Designing a minibinder for a DUF2267 protein

An arginine stands out among the methionines, leucines and aromatic rings on one face of our target, a DUF2267 domain-containing protein from Caulobacterales. The starting design, a 71-residue minibinder, lays two helices across this face.

Target sequence: MTSSLPVFDTTVQETNTWLKVIGSELGPCDRHQAYQGARATLHALRDRLAPDAAMNFAAQLPMLLRGVFTEGWRPSQTPTQERDVDAFLARIETALPPDFPIETESLARGVLRGLSTQMDHDLLTKVLRQLPTPLRALWPQTLATL

Starting binder sequence: SLEPFYRFIKEMKETYDQLDAFVKDFEKNDGDSPKTTKEDHEEYEAVKALRDALKDSISVFREYVKEEENQ

Structure prediction before any mutation:
């Protein structure tokens, strides 16, 4: 709690809030597992979007999570070409630690549900329109039917 | 469109500058002070790590924008 560095305090506080919300959607997990699951899901989503859409999506994230979102990103190699859920989930699974205790589809749905409660729905609608219909189905029903 | 990338770079640079000022001030004045706690050092290391990560991200996106502008 130092007023001399509010940008750091703010992003730490915001990130903890988002990970708590995401974790509540994943069932029993600790903060590290919520972080690992969020990271893997965000990376797969980032790579599946055209670069400008991915950046517009990232603009709604707390600064720390924007850093996580952009880690290792190679925008000139995106979008990737997954059209079905299994291909998308395989990318998430590859980015997870071995023996991760949450089933990958449940993880993806929980992370996306948690993100949806924190983000501007008009922005999310624009992002989702760039995804094929099977991938939109991973998102909450109120967004997936758009 | 490169506008989201220009906006990202600007925002991250503004944040980088604030974190960098904190890091440099700590390194100049507080590293060996008896008033500096273990918690202060942990905060310093976390802020420094975040600052360095932002610098790397900014560099990657400046490169991407340059490549796209030359197309």
């Amino acid at each position: 709690m130092t007023s001399s560095l509010p940008v750091f305090d703010t992003t730490v506080q915001e990130t903890n809030t988002w990970l708590k919300v995401i974790g509540s959607e994943l069932g029993p997990c600790d903060r590290h597992q919520a972080y690992q699951g969020a990271r893997a899901t965000l990376h797969a989503l980032r790579d599946r979007l055209a670069p400008d859409a991915a950046m517009n999506f990232a603009a709604q994230l707390p600064m720390l999570l924007r850093g996580v979102f952009t880690e290792g990103w190679r925008p000139s190699q995106t979008p990737t070409q997954e059209r079905d859920v299994d291909a998308f989930l395989a990318r998430i699974e590859t980015a997870l630690p071995p023996d991760f205790p949450i089933e990958t589809e449940s993880l993806a749905r929980g992370v996306l549900r948690g993100l949806s409660t924190q983000m501007d729905h008009d922005l999310l609608t624009k992002v989702l329109r760039q995804l094929p219909t099977p991938l939109r189905a991973l998102w909450p029903q109120t967004l997936a039917t758009l | 469109s490169l506008e989201p990338f220009y906006r990202f770079i600007k925002e991250m640079k503004e944040t980088y500058d604030q974190l960098d000022a904190f890091v440099k001030d700590f390194e100049k004045n507080d590293g060996d002070s008896p008033k500096t706690t273990k918690e202060d050092h942990e905060e310093y290391e976390a802020v420094k790590a975040l600052r360095d990560a932002l610098k790397d991200s900014i560099s990657v996106f400046r490169e991407y924008v340059k490549e796209e502008e030359n197309q």

All structures and binding changes here come from computation, and none has been checked by experiment. Each candidate is built on the current lead, the best design so far, and compared with it. Substitutions are always in the binder.

1. Problem: What does Q18H, in helix 1, do to the starting design? Solution: It is predicted to destabilize the complex. The glutamine rests against target V7, but the histidine candidate cannot be placed reliably on the target, so its contacts offer no explanation. The starting design remains the current lead.

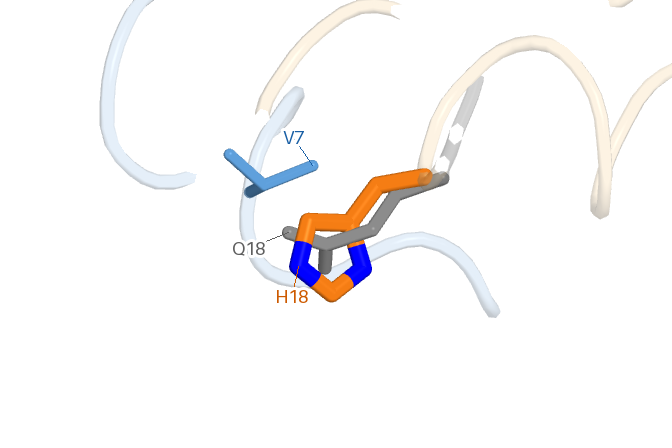
Q18H beside target V7, with the old side chain in gray, the new one in orange and the target's residues in blue. In every panel, a dashed line is a polar contact in that particular model; only those that persist from model to model count as bonds in the text.

2. Problem: How does Y64Q, in helix 2, fare? Solution: The prediction is that it is highly damaging. The tyrosine lies against target P51, P75 and S76, while the glutamine candidate has no dependable binding geometry. Aromatic rings stack well on prolines, and a smaller, polar amide is probably a poor replacement.

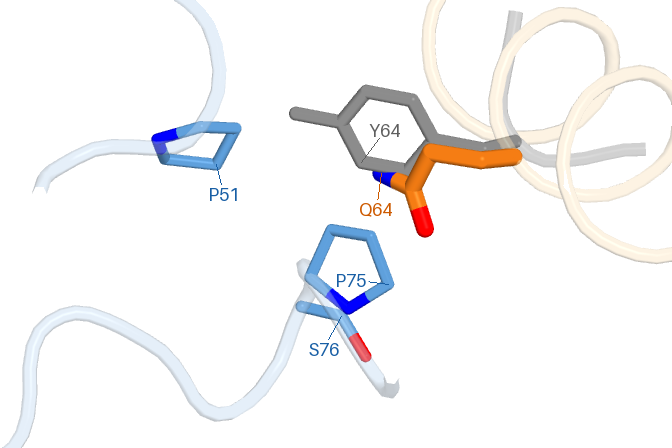
Y64Q with target P51, P75 and S76.

3. Problem: What happens when F22I in helix 1 is paired with L50H in helix 2? Solution: The pair is predicted to be tolerated, with no gain. Position 22 trades target L5 for V7, F8 and T11, while position 50 keeps target L64 but exchanges F8 and M63 for Y35. The whole binder shifts, making new contacts and losing the salt bridge from its E11 to target R66. Gains and losses may cancel, and the current lead stays.

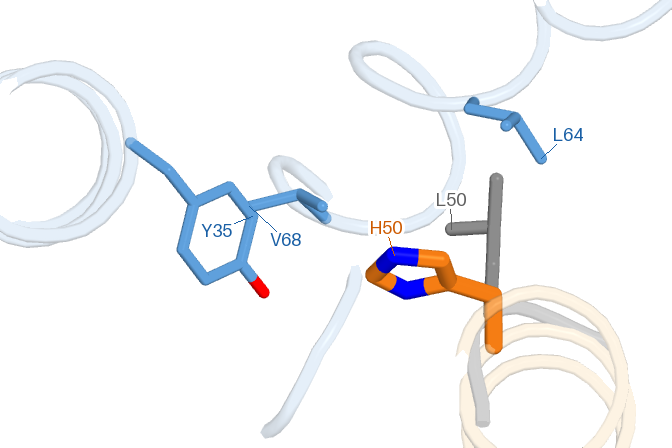
L50H near target Y35, L64 and V68, with the old binder laid onto the new pose.

4. Problem: Does S57V, in helix 2, make a difference? Solution: Predicted stability is essentially unchanged. The serine's hydrogen bond to target T70 gives way to a glancing contact from valine, suggesting that this bond contributes little. The substitution is not kept.

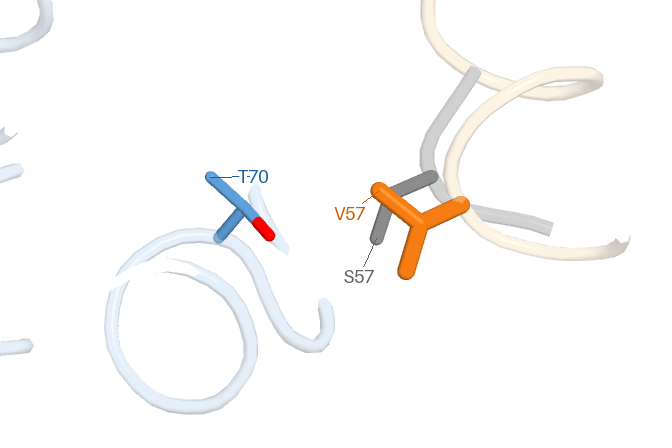
S57V next to target T70.

5. Problem: What is the effect of A53L, in helix 2? Solution: It is predicted to stabilize the complex greatly, and the candidate becomes the current lead. Alanine has no lasting contact, whereas leucine reaches target G67, V68 and E71. Glycine leaves room on a helix surface, which the longer nonpolar side chain plausibly fills. The gain comes even though binder P4 and R7 let go of target N56.

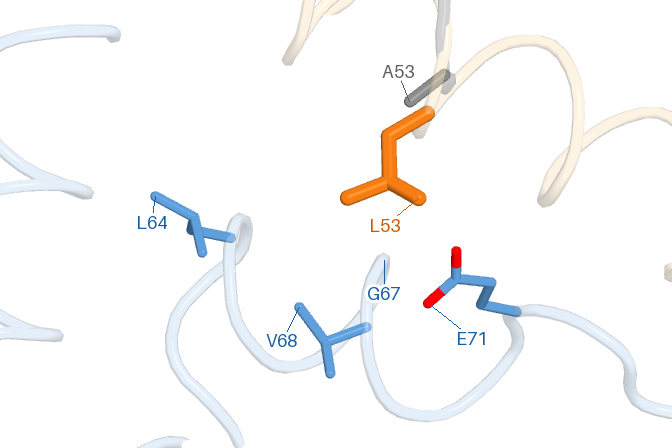
A53L among target L64, G67, V68 and E71.

6. Problem: How do F22Y in helix 1 and E68Q in helix 2 do together? Solution: They are predicted to be tolerated, and neither is carried forward. Tyrosine meets target L5 just as phenylalanine does, and position 68 has no persistent contact in either form, so the interface changes little.

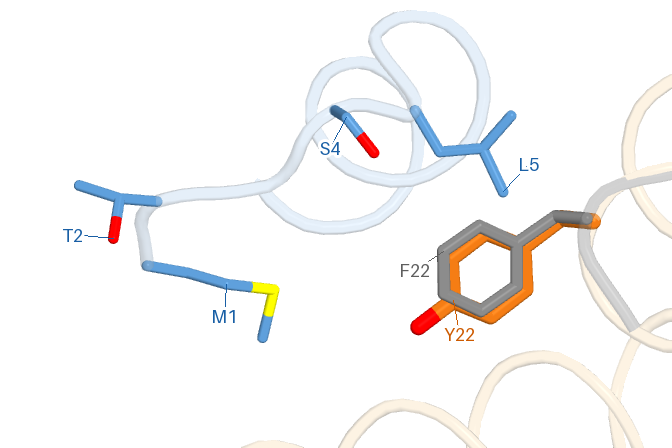
F22Y with target M1, T2, S4 and L5.

7. Problem: What follows from L50A, in helix 2? Solution: The complex is predicted to be destabilized. Leucine spans target F8 and L64, while alanine reaches only F8. Shortening the side chain probably leaves this hydrophobic patch less well covered, and new contacts from binder V60 to target T70 and W73 apparently do not compensate.

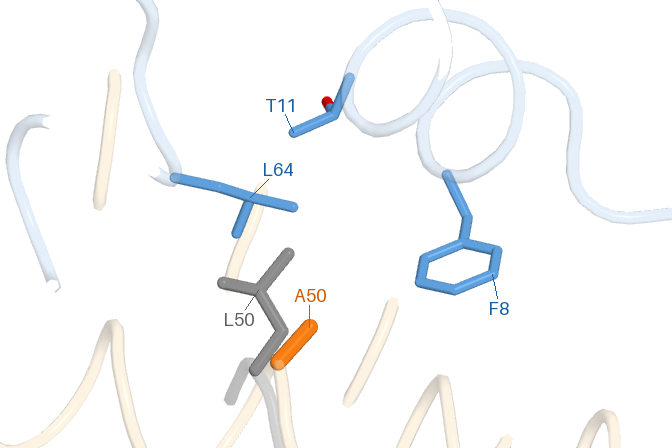
L50A beside target F8, T11 and L64.

8. Problem: What about E11R in helix 1 with Y64M in helix 2? Solution: This combination is predicted to be severely damaging. The salt bridge from binder E11 to target R66 is replaced by positive charges close together. Methionine retains the tyrosine's contacts with target P51 and P75 and adds M55 and W73. Charge repulsion is a plausible cause, but this candidate cannot separate the two substitutions.

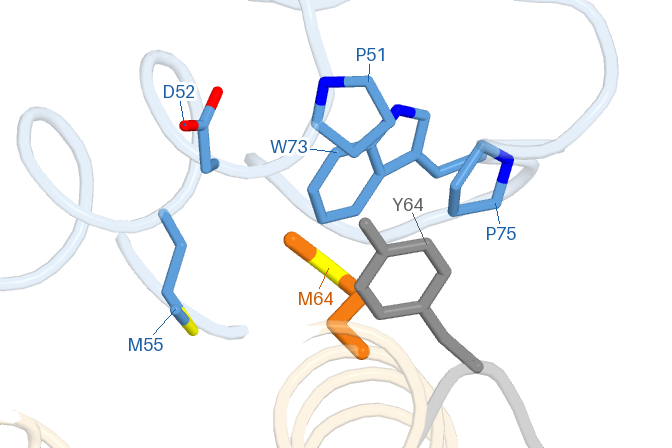
Y64M with target P51, D52, M55, W73 and P75.

9. Problem: How does the complex respond to L19Y, in helix 1? Solution: Strong destabilization is predicted. Leucine nestles against target L5 and F8, and tyrosine touches V7 as well. Meanwhile, binder T15 loses target V7 and binder M12 loses target R66, so the larger ring may be displacing its neighbors.

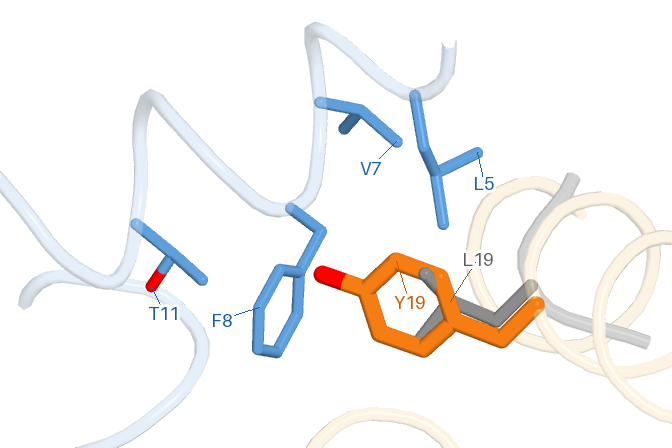
L19Y among target L5, V7, F8 and T11.

10. Problem: What do E11G in helix 1 and L53I in helix 2 do as a pair? Solution: They are predicted to destabilize the complex sharply. Glycine gives up the salt bridge to target R66 and may also loosen the helix. Isoleucine, which branches closer to the backbone than leucine, keeps target G67 but misses V68 and E71. Either substitution, or both, could be responsible.

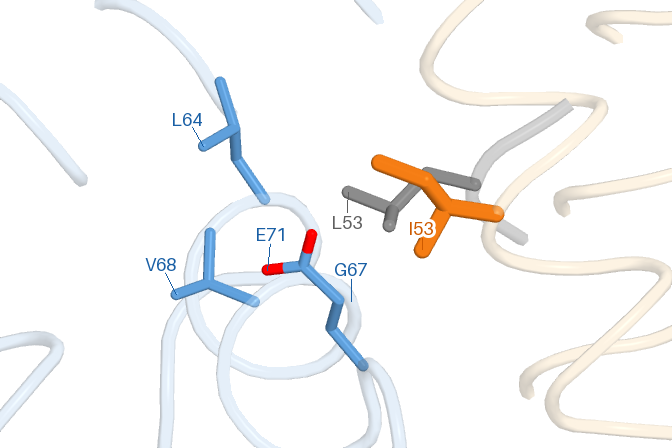
L53I with target L64, G67, V68 and E71.

11. Problem: What comes of T15R, in helix 1? Solution: It is predicted to be very damaging. Both side chains contact target V7 and M63, but with arginine, binder F8 loses target A58 and A59, and binder L19 loses target F8. A long, charged side chain probably fits poorly on this nonpolar patch and disturbs the packing around it.

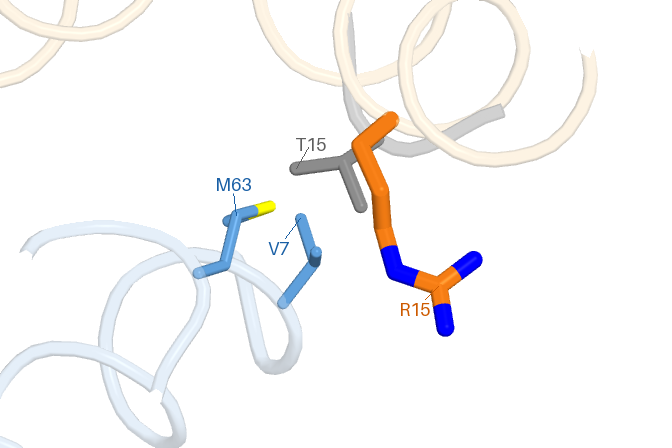
T15R beside target V7 and M63.

12. Problem: How does P4Y, near the start of helix 1, compare? Solution: The substitution is predicted to be damaging. Proline only grazes target M55, and tyrosine only grazes target N56. Binder M12 also loses target R66, but these contacts do not clearly explain the result.

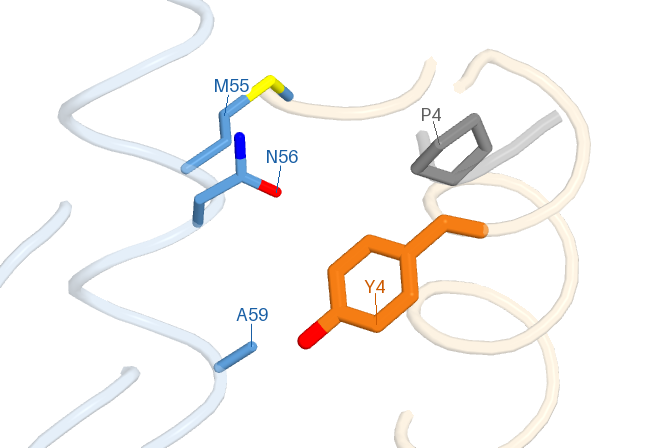
P4Y near target M55, N56 and A59.

13. Problem: What does M12A, in helix 1, do? Solution: It is predicted to be advantageous and joins A53L in the current lead. Methionine presses against target M63 and R66, whereas alanine just brushes M63. Binder S1 gains a backbone hydrogen bond to target D52, and binder P4 meets target D52 and N56, although some other contacts lapse. Removing bulk may let the helix settle more comfortably.

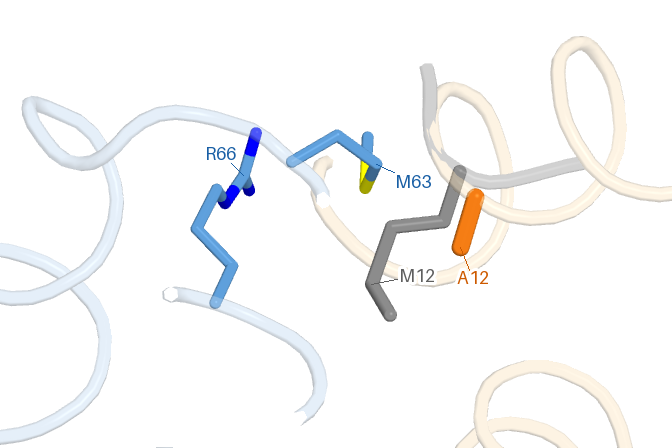
M12A with target M63 and R66.

14. Problem: What is the result of F22L, in helix 1? Solution: The complex is predicted to be much less stable. Both residues touch target L5, while the distant binder F5 trades target P75 for D52. The contacts do not explain so large an effect. Ring shape may matter, since tyrosine is tolerated, but isoleucine is also accepted alongside L50H in a shifted pose.

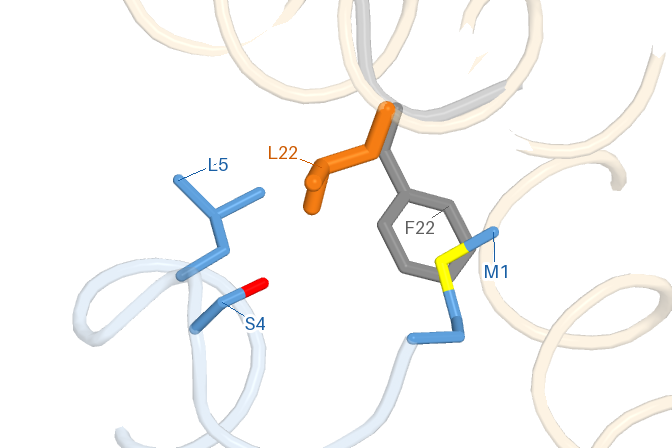
F22L near target M1, S4 and L5.

15. Problem: Does L54E, in helix 2, change the picture? Solution: It is predicted to be tolerated, leaving the current lead in place. Glutamate keeps the leucine's contact with target M63, perhaps through the nonpolar stem of its side chain. Elsewhere, binder S57 and V60 settle against target T70 as binder F8 leaves it, part of an exchange that appears to balance out.

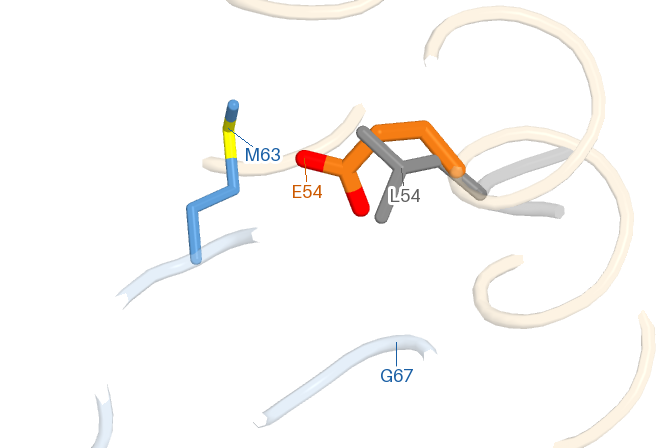
L54E beside target M63 and G67.

16. Problem: How does L19W in helix 1 combine with V47F in helix 2? Solution: Together they are predicted to be highly damaging. Tryptophan loses the leucine's hold on target L5 and F8 and only skims V7, T11 and M63. Position 47 still meets target L5 and F8, but binder L50 loses target F8. Crowding would fit the L19Y result, though neither substitution is isolated here.

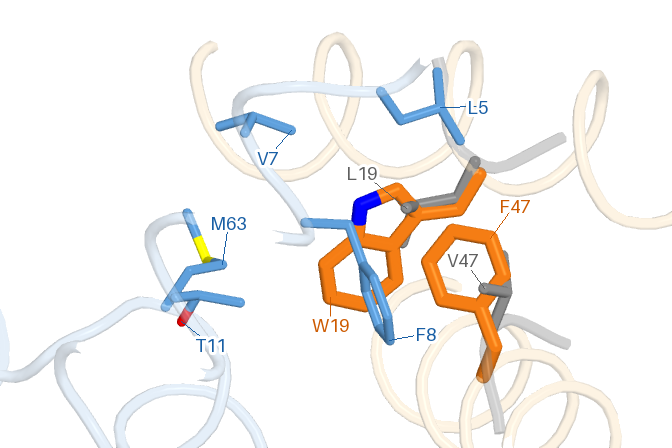
L19W and V47F with target L5, V7, F8, T11 and M63.

17. Problem: What happens with E11Y, in helix 1? Solution: It is predicted to destabilize the complex greatly. Tyrosine leans on target M63 instead of forming a salt bridge with R66. The arginine and glycine candidates also lack that bridge, and this single substitution supports the inference that the charge pair matters.

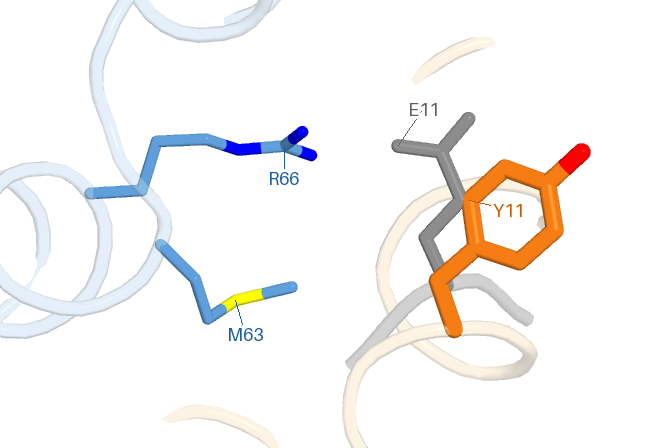
E11Y next to target M63 and R66.

18. Problem: What does L53A, in helix 2, do now that M12A is present? Solution: The reversal is predicted to be severely damaging. The leucine's contacts with target G67, V68 and E71 vanish, with no contact changes elsewhere. This points to the leucine's own packing as the source of its benefit, and L53 stays.

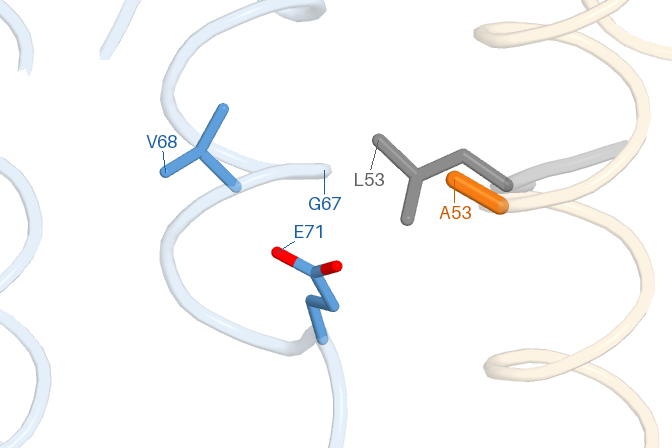
L53A with target G67, V68 and E71.

19. Problem: How do E43Y and S57R, both in helix 2, fare? Solution: The pair is predicted to stabilize the complex, and both are kept. Glutamate sits near the like charge of target D9, whereas tyrosine hydrogen bonds to target D9 and the L5 backbone and lies against S4, F8 and D9. Serine hydrogen bonds to target T70, while arginine bonds to the backbone of target T70 and W73 and rests along T70 and E71. Relieved repulsion and new hydrogen bonds may both help, but their shares are unknown.

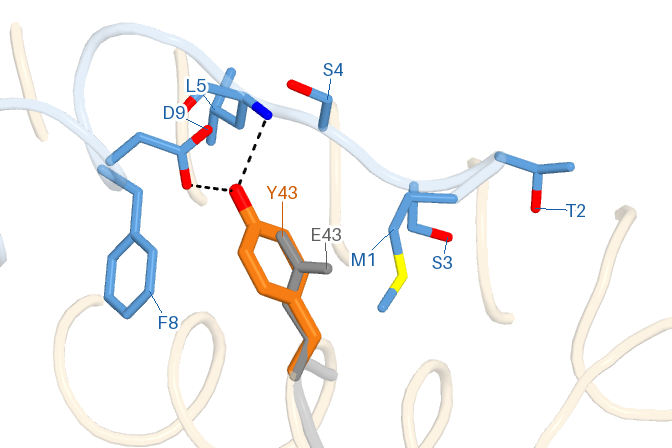
E43Y with target M1, T2, S3, S4, L5, F8 and D9.

The best design overall carries M12A, E43Y, A53L and S57R. It is predicted to form a far more stable complex than the starting design, and its interface is modelled with confidence.

Final binder sequence: SLEPFYRFIKEAKETYDQLDAFVKDFEKNDGDSPKTTKEDHEYYEAVKALRDLLKDRISVFREYVKEEENQ

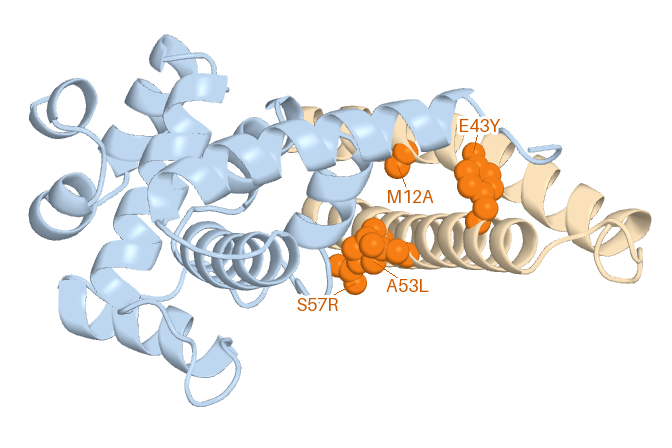
The whole final complex, with the target in pale blue, the binder in pale orange and side chains that differ from the start as orange spheres.

What does this target want from a binder? The predictions most clearly favor a glutamate at binder position 11, paired with target R66, and a leucine at 53, covering target G67. Around target L5, F8 and L64, they favor leucines at binder positions 19 and 50 and phenylalanine, or perhaps tyrosine, at 22. At the other end of the site, they favor keeping binder Y64 against target P75, where the rings of binder F5 and F61 also cover target M55 and W73. A small side chain suits binder position 12, and tyrosine at 43 and arginine at 57 are favored as a pair, both reaching the target's backbone.

The predictions argue against losing the charge pair, putting large rings at binder position 19 or arginine at 15, and trimming 50 or 53 to alanine. They also disfavor P4Y, Q18H, F22L and Y64Q. Added bulk is favored where it appears to reach unused target surface, and disfavored where it appears to disturb packing already in place.